# Interface swaps in a minibinder for a Shewanella ATPase

The target is an ATPase from Shewanella, or possibly one domain of it.

Target sequence: MQIETLYDVMQWTKNIHQQLHVFAAHCALENDSERSELLLEYISSHEQKMARVIRQFEDNGNSNALNTYCRHFYEKTAIPIHLTGEHPFEKMDTDEIAIATLEYHKNIVGLFEYLQNCSSAPSVTEFLSNILSLEEAEKRLLARNMKQIDDL

Starting binder: MEKEFMKRIIERFKKRLEKMLKNIKDADGVSEIVDFILEFLRTVSPYMNEEERKELKKFGRSVLKKLAEKVSEESEEKQ

Backbone model:
Amino acid sequence: MQIETLYDVMQWTKNIHQQLHVFAAHCALENDSERSELLLEYISSHEQKMARVIRQFEDNGNSNALNTYCRHFYEKTAIPIHLTGEHPFEKMDTDEIAIATLEYHKNIVGLFEYLQNCSSAPSVTEFLSNILSLEEAEKRLLARNMKQIDDL
Amino acid sequence: MEKEFMKRIIERFKKRLEKMLKNIKDADGVSEIVDFILEFLRTVSPYMNEEERKELKKFGRSVLKKLAEKVSEESEEKQ
Repeated sequence: MQIETLYDVMQWTKNIHQQLHVFAAHCALENDSERSELLLEYISSHEQKMARVIRQFEDNGNSNALNTYCRHFYEKTAIPIHLTGEHPFEKMDTDEIAIATLEYHKNIVGLFEYLQNCSSAPSVTEFLSNILSLEEAEKRLLARNMKQIDDL
Repeated sequence: MEKEFMKRIIERFKKRLEKMLKNIKDADGVSEIVDFILEFLRTVSPYMNEEERKELKKFGRSVLKKLAEKVSEESEEKQ
């Protein structure tokens, strides 16, 4: 499926959160450290919740906004997340995974900011403003909670 | 716990996970598998010896790896 509309961007963003959810759980099972397991399980749980929230935006969103063509789509988050092969996640320790997770969130926020700046349609701007507020708040919460777990 | 009892629990865990993986329909199904693995391990770990725990974790990781591949393939098909 090609990415043509804001709905497609939302589906793609949801998939990134799902991949982080699964990858963090996989990494939690590889660790013998109680602190590392707790941190990775928290990341996994947080990303699961993010995927569910994105779905709610899709299900309850303004259909005019969701069907808007995204000519300026910026595909930063298309980078595949794999546990094997040459991709970085399989070679990362727990701290590196936490940092990479925050970088993915930063990139997702940047994508939605870019799309908001490219649109003049009020329904699109309002939809993006709402999801931006959520992604920013959840990024800050993720960073704070990971730091609290790290300090245990 | 007896070794034969724990072997049966591990076998049932494996069979249930394989069935769940084959029947995935959506994102909720993905989350159910992840949650089941993590909760099952947390619940049964106190009753397992080290070898049983390692076997269970190894199987859980293999399922999560297959799951990660399915989720990644879904993204690639949309590109």

Every structure and binding effect described here is a computed prediction, not a measurement.

## The helical face from target Asn15 to Arg55

The first mutant changes binder valine 30 to methionine and arginine 61 to histidine. The predicted effect is much weaker binding than the starting design, which remains the incumbent. Val30, on helix 2, grazes target Gln18, His21 and Val22. Arg61, on helix 3, lies against target His26, Leu29 and Glu30 and hydrogen-bonds to the Leu29 backbone. Histidine may be too short for that bond, but the mutant has no reliable structure to check.

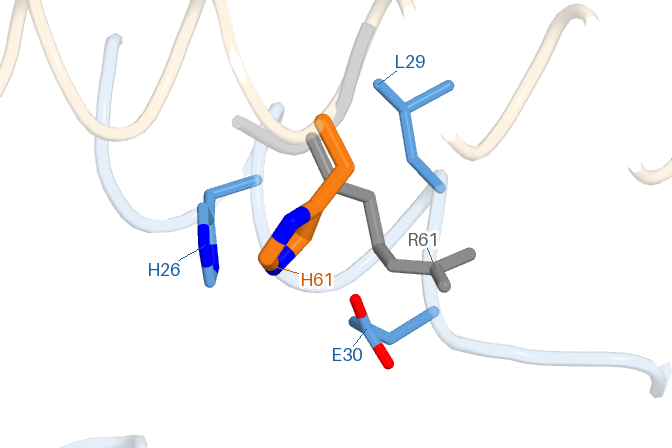
Arginine 61 to histidine, with the old side chain gray, the new one orange, and target His26, Leu29 and Glu30 blue. These views use one predicted model apiece and draw its polar contacts as dashes; some don't hold up in repeat predictions, and the text doesn't count them.

Swapping binder valine 71 to glutamate and lysine 78 to arginine appears highly detrimental to predicted binding. Val71 rests on target Gln18 and Gln19 and bonds to Asn15 through its backbone, while Lys78 only brushes the target's N-terminal region. The mutant cannot be placed with confidence. A charge at a packed position is the more plausible cause.

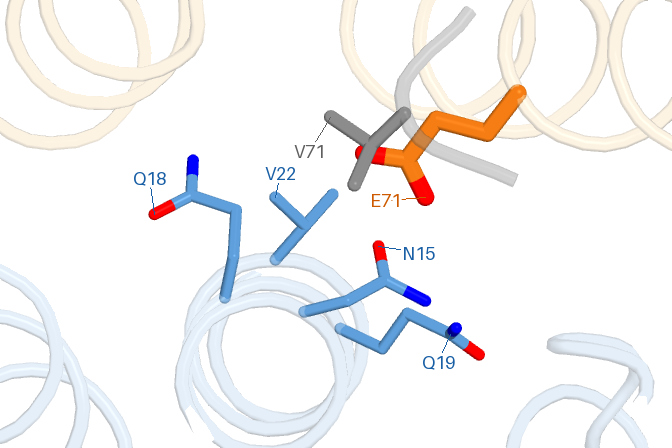
Valine 71 to glutamate, beside target Asn15, Gln18, Gln19 and Val22.

Our model estimates that changing binder leucine 38 to proline and glutamate 74 to tryptophan greatly diminishes binding. Leu38 leans on target Glu41, and Glu74 has no lasting contact. No dependable complex emerges, perhaps because proline, which lacks a backbone amide hydrogen, disrupts helix 2.

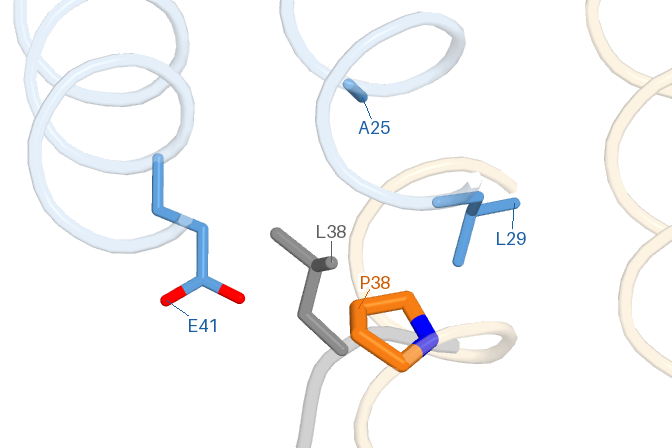
Leucine 38 to proline, near target Ala25, Leu29 and Glu41.

The expected effect of swapping binder aspartate 28 to glutamate and leucine 41 to arginine is that binding gets weaker. Asp28 forms a salt bridge with target Arg55, and Leu41 sits against target Leu29. The new contacts are uncertain, but glutamate preserves a charge whereas arginine breaks up a hydrophobic pair, making the second swap the stronger suspect.

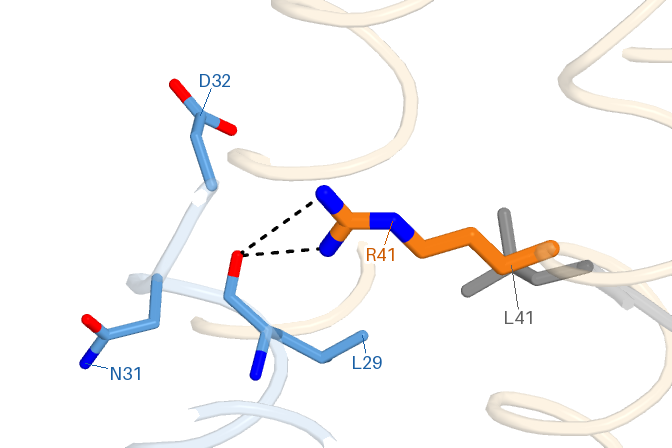
Leucine 41 to arginine, with target Leu29, Asn31 and Asp32.

Changing binder lysine 57 to glutamate and leucine 67 to glutamine appears very harmful to modelled binding. Lys57 pairs with target Glu37, and Leu67 covers target Val22. The mutant has no trustworthy pose. Repulsion from Glu37, a polar group against Val22, or both could be responsible.

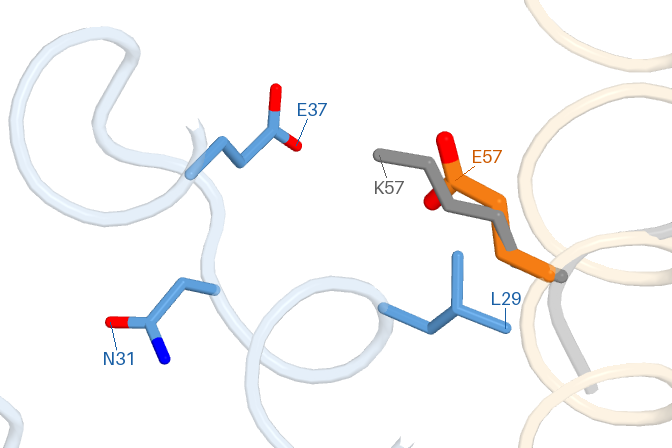
Lysine 57 to glutamate, with the mutant laid onto the earlier design's pose by target Leu29, Asn31 and Glu37.

For binder glycine 60 to threonine with arginine 61 to tryptophan, our model estimates a large loss of binding. Gly60 just reaches target Leu29, so threonine may crowd it, and tryptophan may be unable to copy Arg61's bond to the Leu29 backbone. The bound arrangement is unresolved. Both mutants lacking Arg61 fare badly, though each carries a second swap.

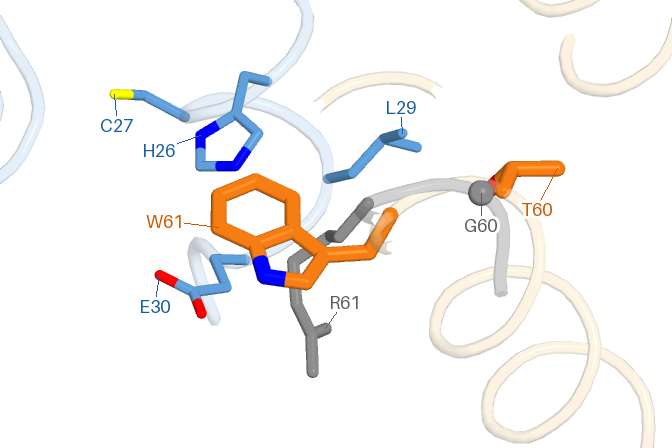
Arginine 61 to tryptophan and glycine 60 to threonine, facing target His26, Cys27, Leu29 and Glu30.

## Helix 2 and the middle of helix 3

The predicted effect of changing binder alanine 27 to glycine and valine 30 to phenylalanine is that binding gets much weaker. Ala27 lightly touches target Gln18, and Val30 skims Gln18, His21 and Val22. With no reliable mutant structure, the causes are conjecture: glycine may loosen helix 2, and phenylalanine, like methionine earlier, may be too large for position 30.

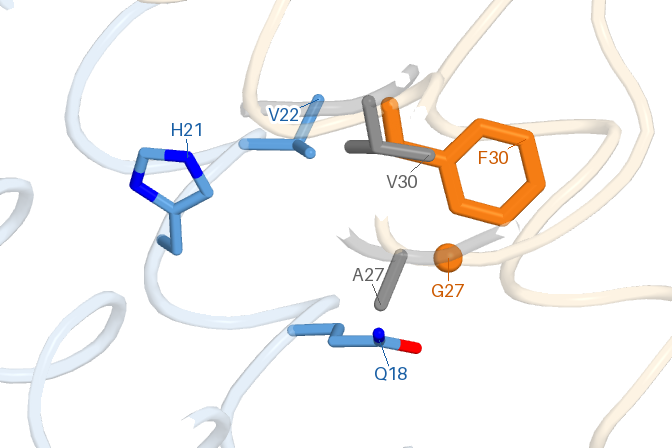
Valine 30 to phenylalanine and alanine 27 to glycine, near target Gln18, His21 and Val22.

Swapping binder aspartate 28 to threonine and isoleucine 37 to threonine appears strongly detrimental to computed binding. The first removes the charge that pairs with target Arg55. The second replaces a hydrophobic residue that scarcely meets target Leu29 and might instead support the binder's fold. Neither threonine can be located confidently on the target.

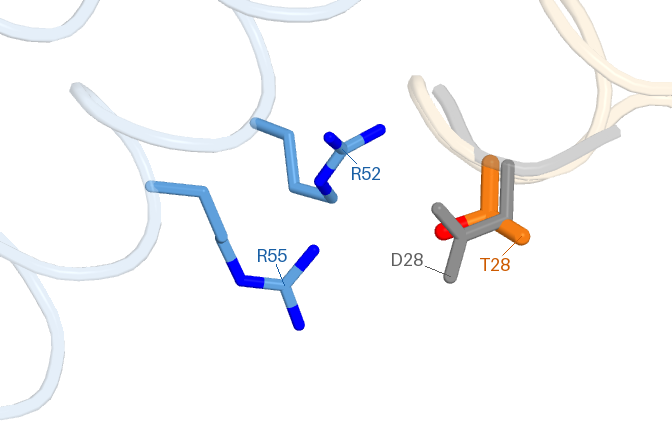
Aspartate 28 to threonine, with target Arg52 and Arg55.

Our model estimates that changing binder serine 45 to lysine and alanine 68 to leucine greatly boosts binding. Ser45 has no steady partner, whereas Lys45 forms a salt bridge with target Glu34. Ala68 meets only target Phe23, while Leu68 spreads across Gln19, Val22 and Phe23. The charge pair and the fuller hydrophobic cover may both contribute. This mutant becomes the incumbent, carrying both swaps forward.

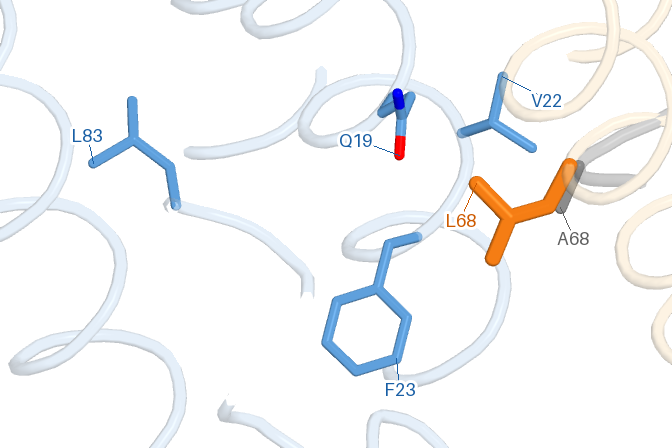
Alanine 68 to leucine, among target Gln19, Val22, Phe23 and Leu83.

The expected effect of swapping binder lysine 65 to tyrosine and leucine 67 to phenylalanine is much weaker binding than the new incumbent's. Lys65 makes glancing contact with target His26 and Glu90, and Leu67 rests on target Val22. Two rigid rings may fit poorly here, although the mutant's placement is too uncertain to show it.

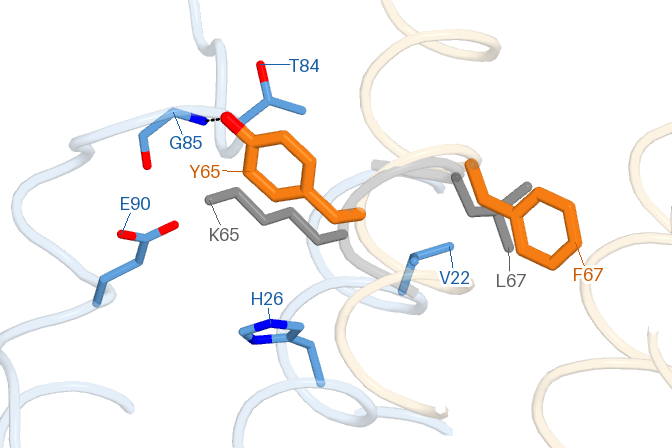
Lysine 65 to tyrosine and leucine 67 to phenylalanine, near target Val22, His26, Thr84 and Glu90.

Pairing binder leucine 67 to phenylalanine with serine 72 to leucine appears severely detrimental to predicted binding. Besides altering the contact with target Val22, it removes the hydroxyl that bonds to target Gln19, and no convincing complex results. Every mutant replacing Leu67 does badly, suggesting that leucine's shape and nonpolar character matter, though none tests this alone.

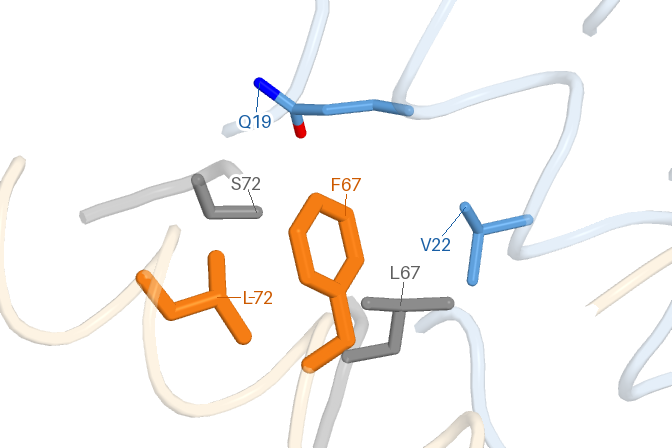
Serine 72 to leucine and leucine 67 to phenylalanine, with the mutant laid onto the earlier design's pose by target Gln19 and Val22.

Our model estimates that changing binder isoleucine 37 to methionine and glycine 60 to glutamine sharply diminishes binding. Both original residues graze target Leu29; Gln60 still does, but Met37 does not. Binder Leu41 loses its hold on Leu29, and Val34 loses target Val22. New contacts from binder Leu38 to Leu29 and from Lys45 to target Glu37 apparently cannot make up for the disturbed packing.

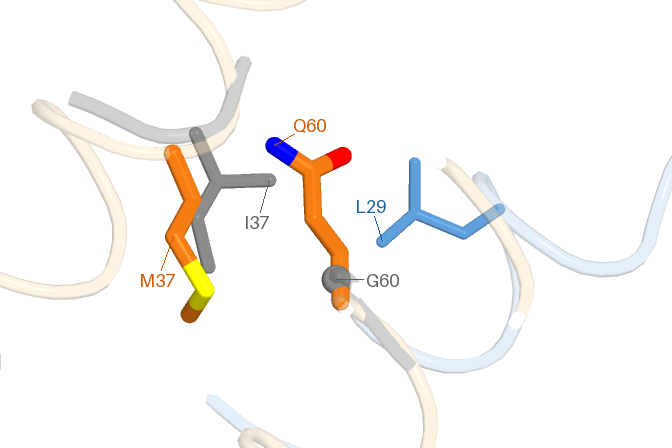
Glycine 60 to glutamine and isoleucine 37 to methionine, around target Leu29.

## The C-terminal tail and its approach

The predicted effect of swapping binder arginine 53 to lysine and glutamine 79 to isoleucine is that binding gets neither appreciably stronger nor weaker. Position 53 has no steady target contact either way. Ile79 gives up Gln79's contact with target Met1, while binder Lys45 gains a salt bridge to target Glu37. Both positions seem tolerant, and the incumbent stays.

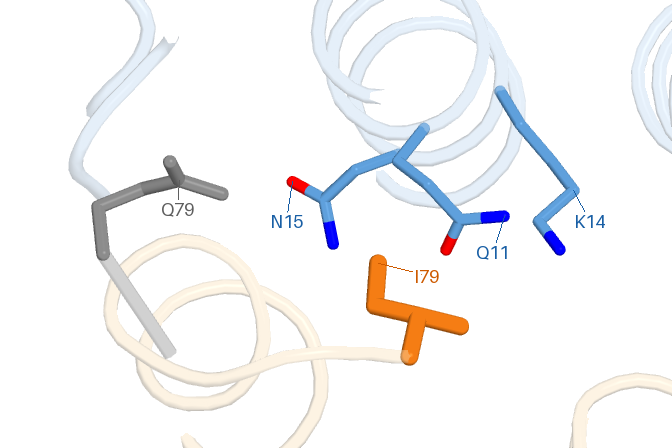
Glutamine 79 to isoleucine, with the old binder laid onto the new pose near target Gln11, Lys14 and Asn15.

Changing binder valine 71 to threonine and lysine 78 to leucine appears detrimental to modelled binding. Thr71 keeps valine's contacts with target Asn15, Gln18 and Gln19. Leu78 settles against target Met1 and Gln11, where lysine only brushes Gln11, and binder Gln79 adds backbone hydrogen bonds to target Met1 and Gln2. These contacts do not explain the decline.

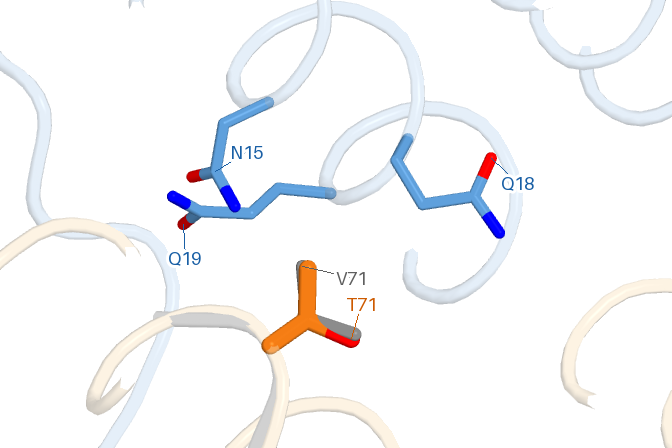
Valine 71 to threonine, beside target Asn15, Gln18 and Gln19.

Our model estimates that swapping binder aspartate 35 to histidine and glutamate 77 to leucine boosts binding. His35 retains the hydrogen bond to target Gln48 and also lies against it. Glu77 has no stable partner, but Leu77 nestles among target Ile3, Trp12 and Phe73, plausibly anchoring the tail on a hydrophobic patch. Binder Lys78 gains a backbone bond to target Met1, Ser31 bonds to target Gln18, and Ser75 replaces Ser72 in bonding to target Gln19. Neither swap is tested alone, and both pass into the new incumbent.

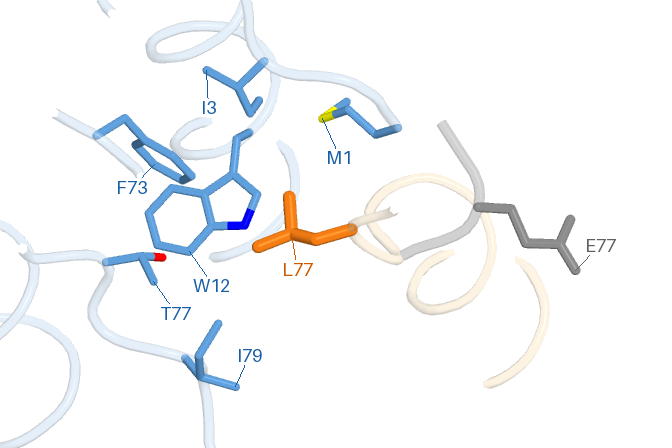
Glutamate 77 to leucine, with the old binder laid onto the new pose by target Met1, Ile3, Trp12 and Phe73.

## Along helix 3

The expected effect of changing binder lysine 57 to arginine and leucine 64 to glutamate is that binding gets much weaker. Leu64 spans target Val22, Ala25, His26 and Leu29. In the mutant the binder shifts, and Glu64 meets target Phe23 and His26 and bonds to His87. Arg57 trades lysine's links to target Asn31 and Glu37 for contact with Glu30 and a salt bridge to Asp32, while binder Arg61 lets go of target Leu29. A charge on this largely nonpolar surface may drive the rearrangement.

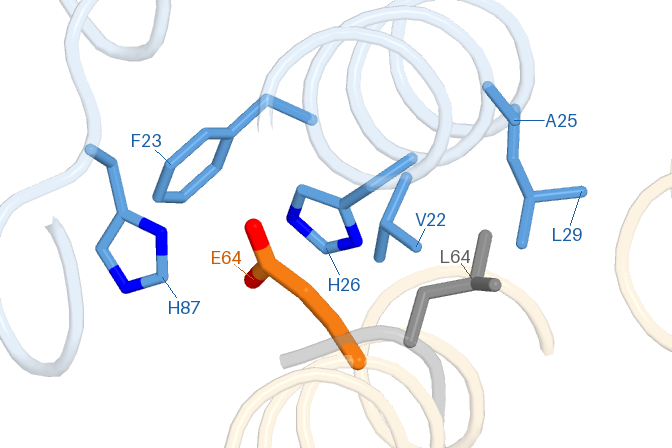
Leucine 64 to glutamate, among target Val22, Phe23, Ala25, His26, Leu29 and His87.

Swapping binder leucine 64 to tyrosine and valine 71 to phenylalanine appears highly detrimental to predicted binding. Tyr64 picks up target Phe23 but loses Ala25 and Leu29, and Phe71 reaches target Val22 but loses the backbone bond to Asn15. The binder moves again, breaking the Lys57 salt bridge to target Glu37 and the Arg61 bond to target Leu29. Although helix 2 gains some packing, the rings seem too bulky for the original fit.

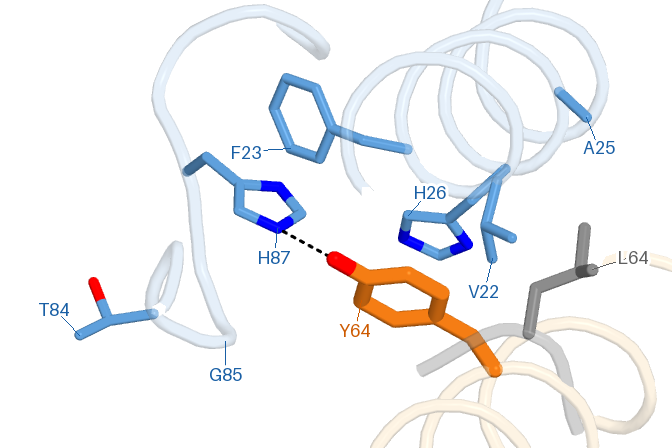
Leucine 64 to tyrosine, near target Val22, Phe23, Ala25, His26 and His87.

Our model estimates that changing binder valine 71 to isoleucine and serine 75 to alanine leaves binding about the same. Ile71 keeps target Asn15 and Gln19 but not Gln18. Ala75 still touches Asn15, without serine's hydrogen bonds to it and Gln19. Binder Ser31 loses its bond to target Gln18, and Leu77 loses target Trp12. These contacts seem dispensable here, but neither swap is kept.

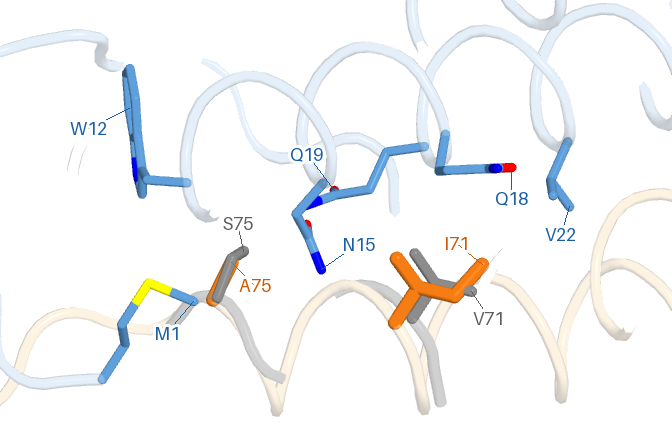
Valine 71 to isoleucine and serine 75 to alanine, with target Trp12, Asn15, Gln18 and Gln19.

The predicted effect of swapping binder glutamate 50 to proline and valine 71 to isoleucine is that binding hardly changes. Neither residue at position 50 has a steady target contact, and Ile71 behaves as before. Binder Val30 and Ser31 lose contacts with target Gln18, and Lys65 loses its salt bridge to target Glu90, at little apparent cost. The incumbent stays.

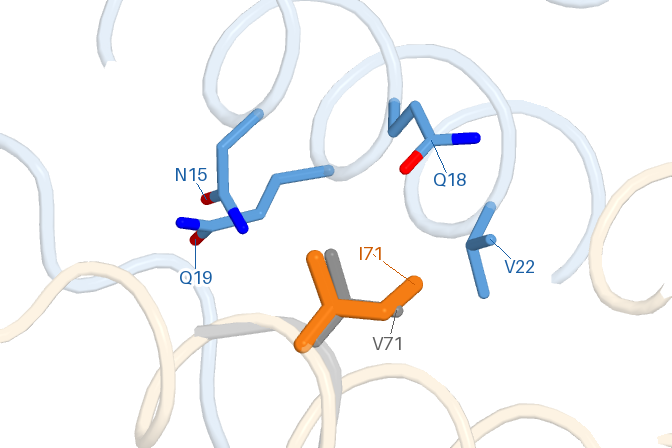
Valine 71 to isoleucine, beside target Asn15, Gln18, Gln19 and Val22.

## The whole interface

The best design carries serine 45 to lysine, alanine 68 to leucine, aspartate 35 to histidine and glutamate 77 to leucine. It is predicted to bind far better than the starting binder.

Final binder: MEKEFMKRIIERFKKRLEKMLKNIKDADGVSEIVHFILEFLRTVKPYMNEEERKELKKFGRSVLKKLLEKVSEESELKQ

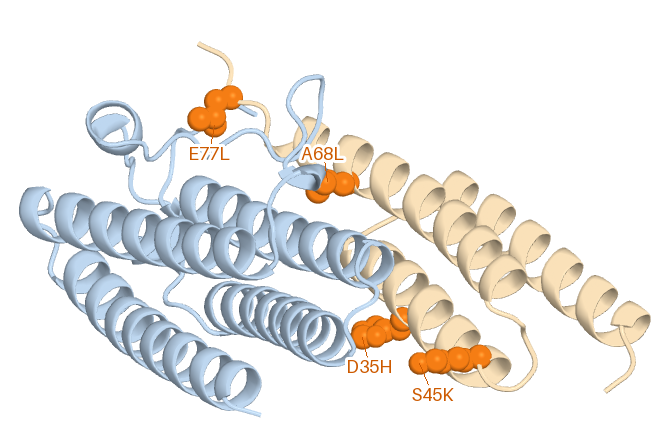
The final complex, with the target pale blue, the binder pale orange, and side chains that differ from the start as orange spheres.

The predictions favor aliphatic side chains along the target helix from Gln18 to Leu29: leucine at binder positions 41, 64, 67 and 68, valine at 30 and 34, and valine or isoleucine at 71. They also favor a tail with Leu77 on target Ile3, Trp12 and Phe73. Leu77 arrives together with His35, and Leu68 with Lys45, so their separate contributions are unknown. Lys45 has no steady target contact in the final structure.

Around this core, the favored design matches polar partners: binder Asp28 with target Arg55, Arg42 with target Glu41, Lys57 with target Glu37, Arg61 with the backbone of target Leu29, and Ser31 and His35 with target Gln48.

Judging from paired swaps, the predictions disfavor charges at binder positions 41, 64 and 71, aromatic rings at 30, 64, 67 and 71, side chains in place of Gly60, proline at 38, replacement of Arg61 and charge reversal at 57. They favor keeping the close-fitting core intact while extending leucines onto hydrophobic target surface that is not yet well covered.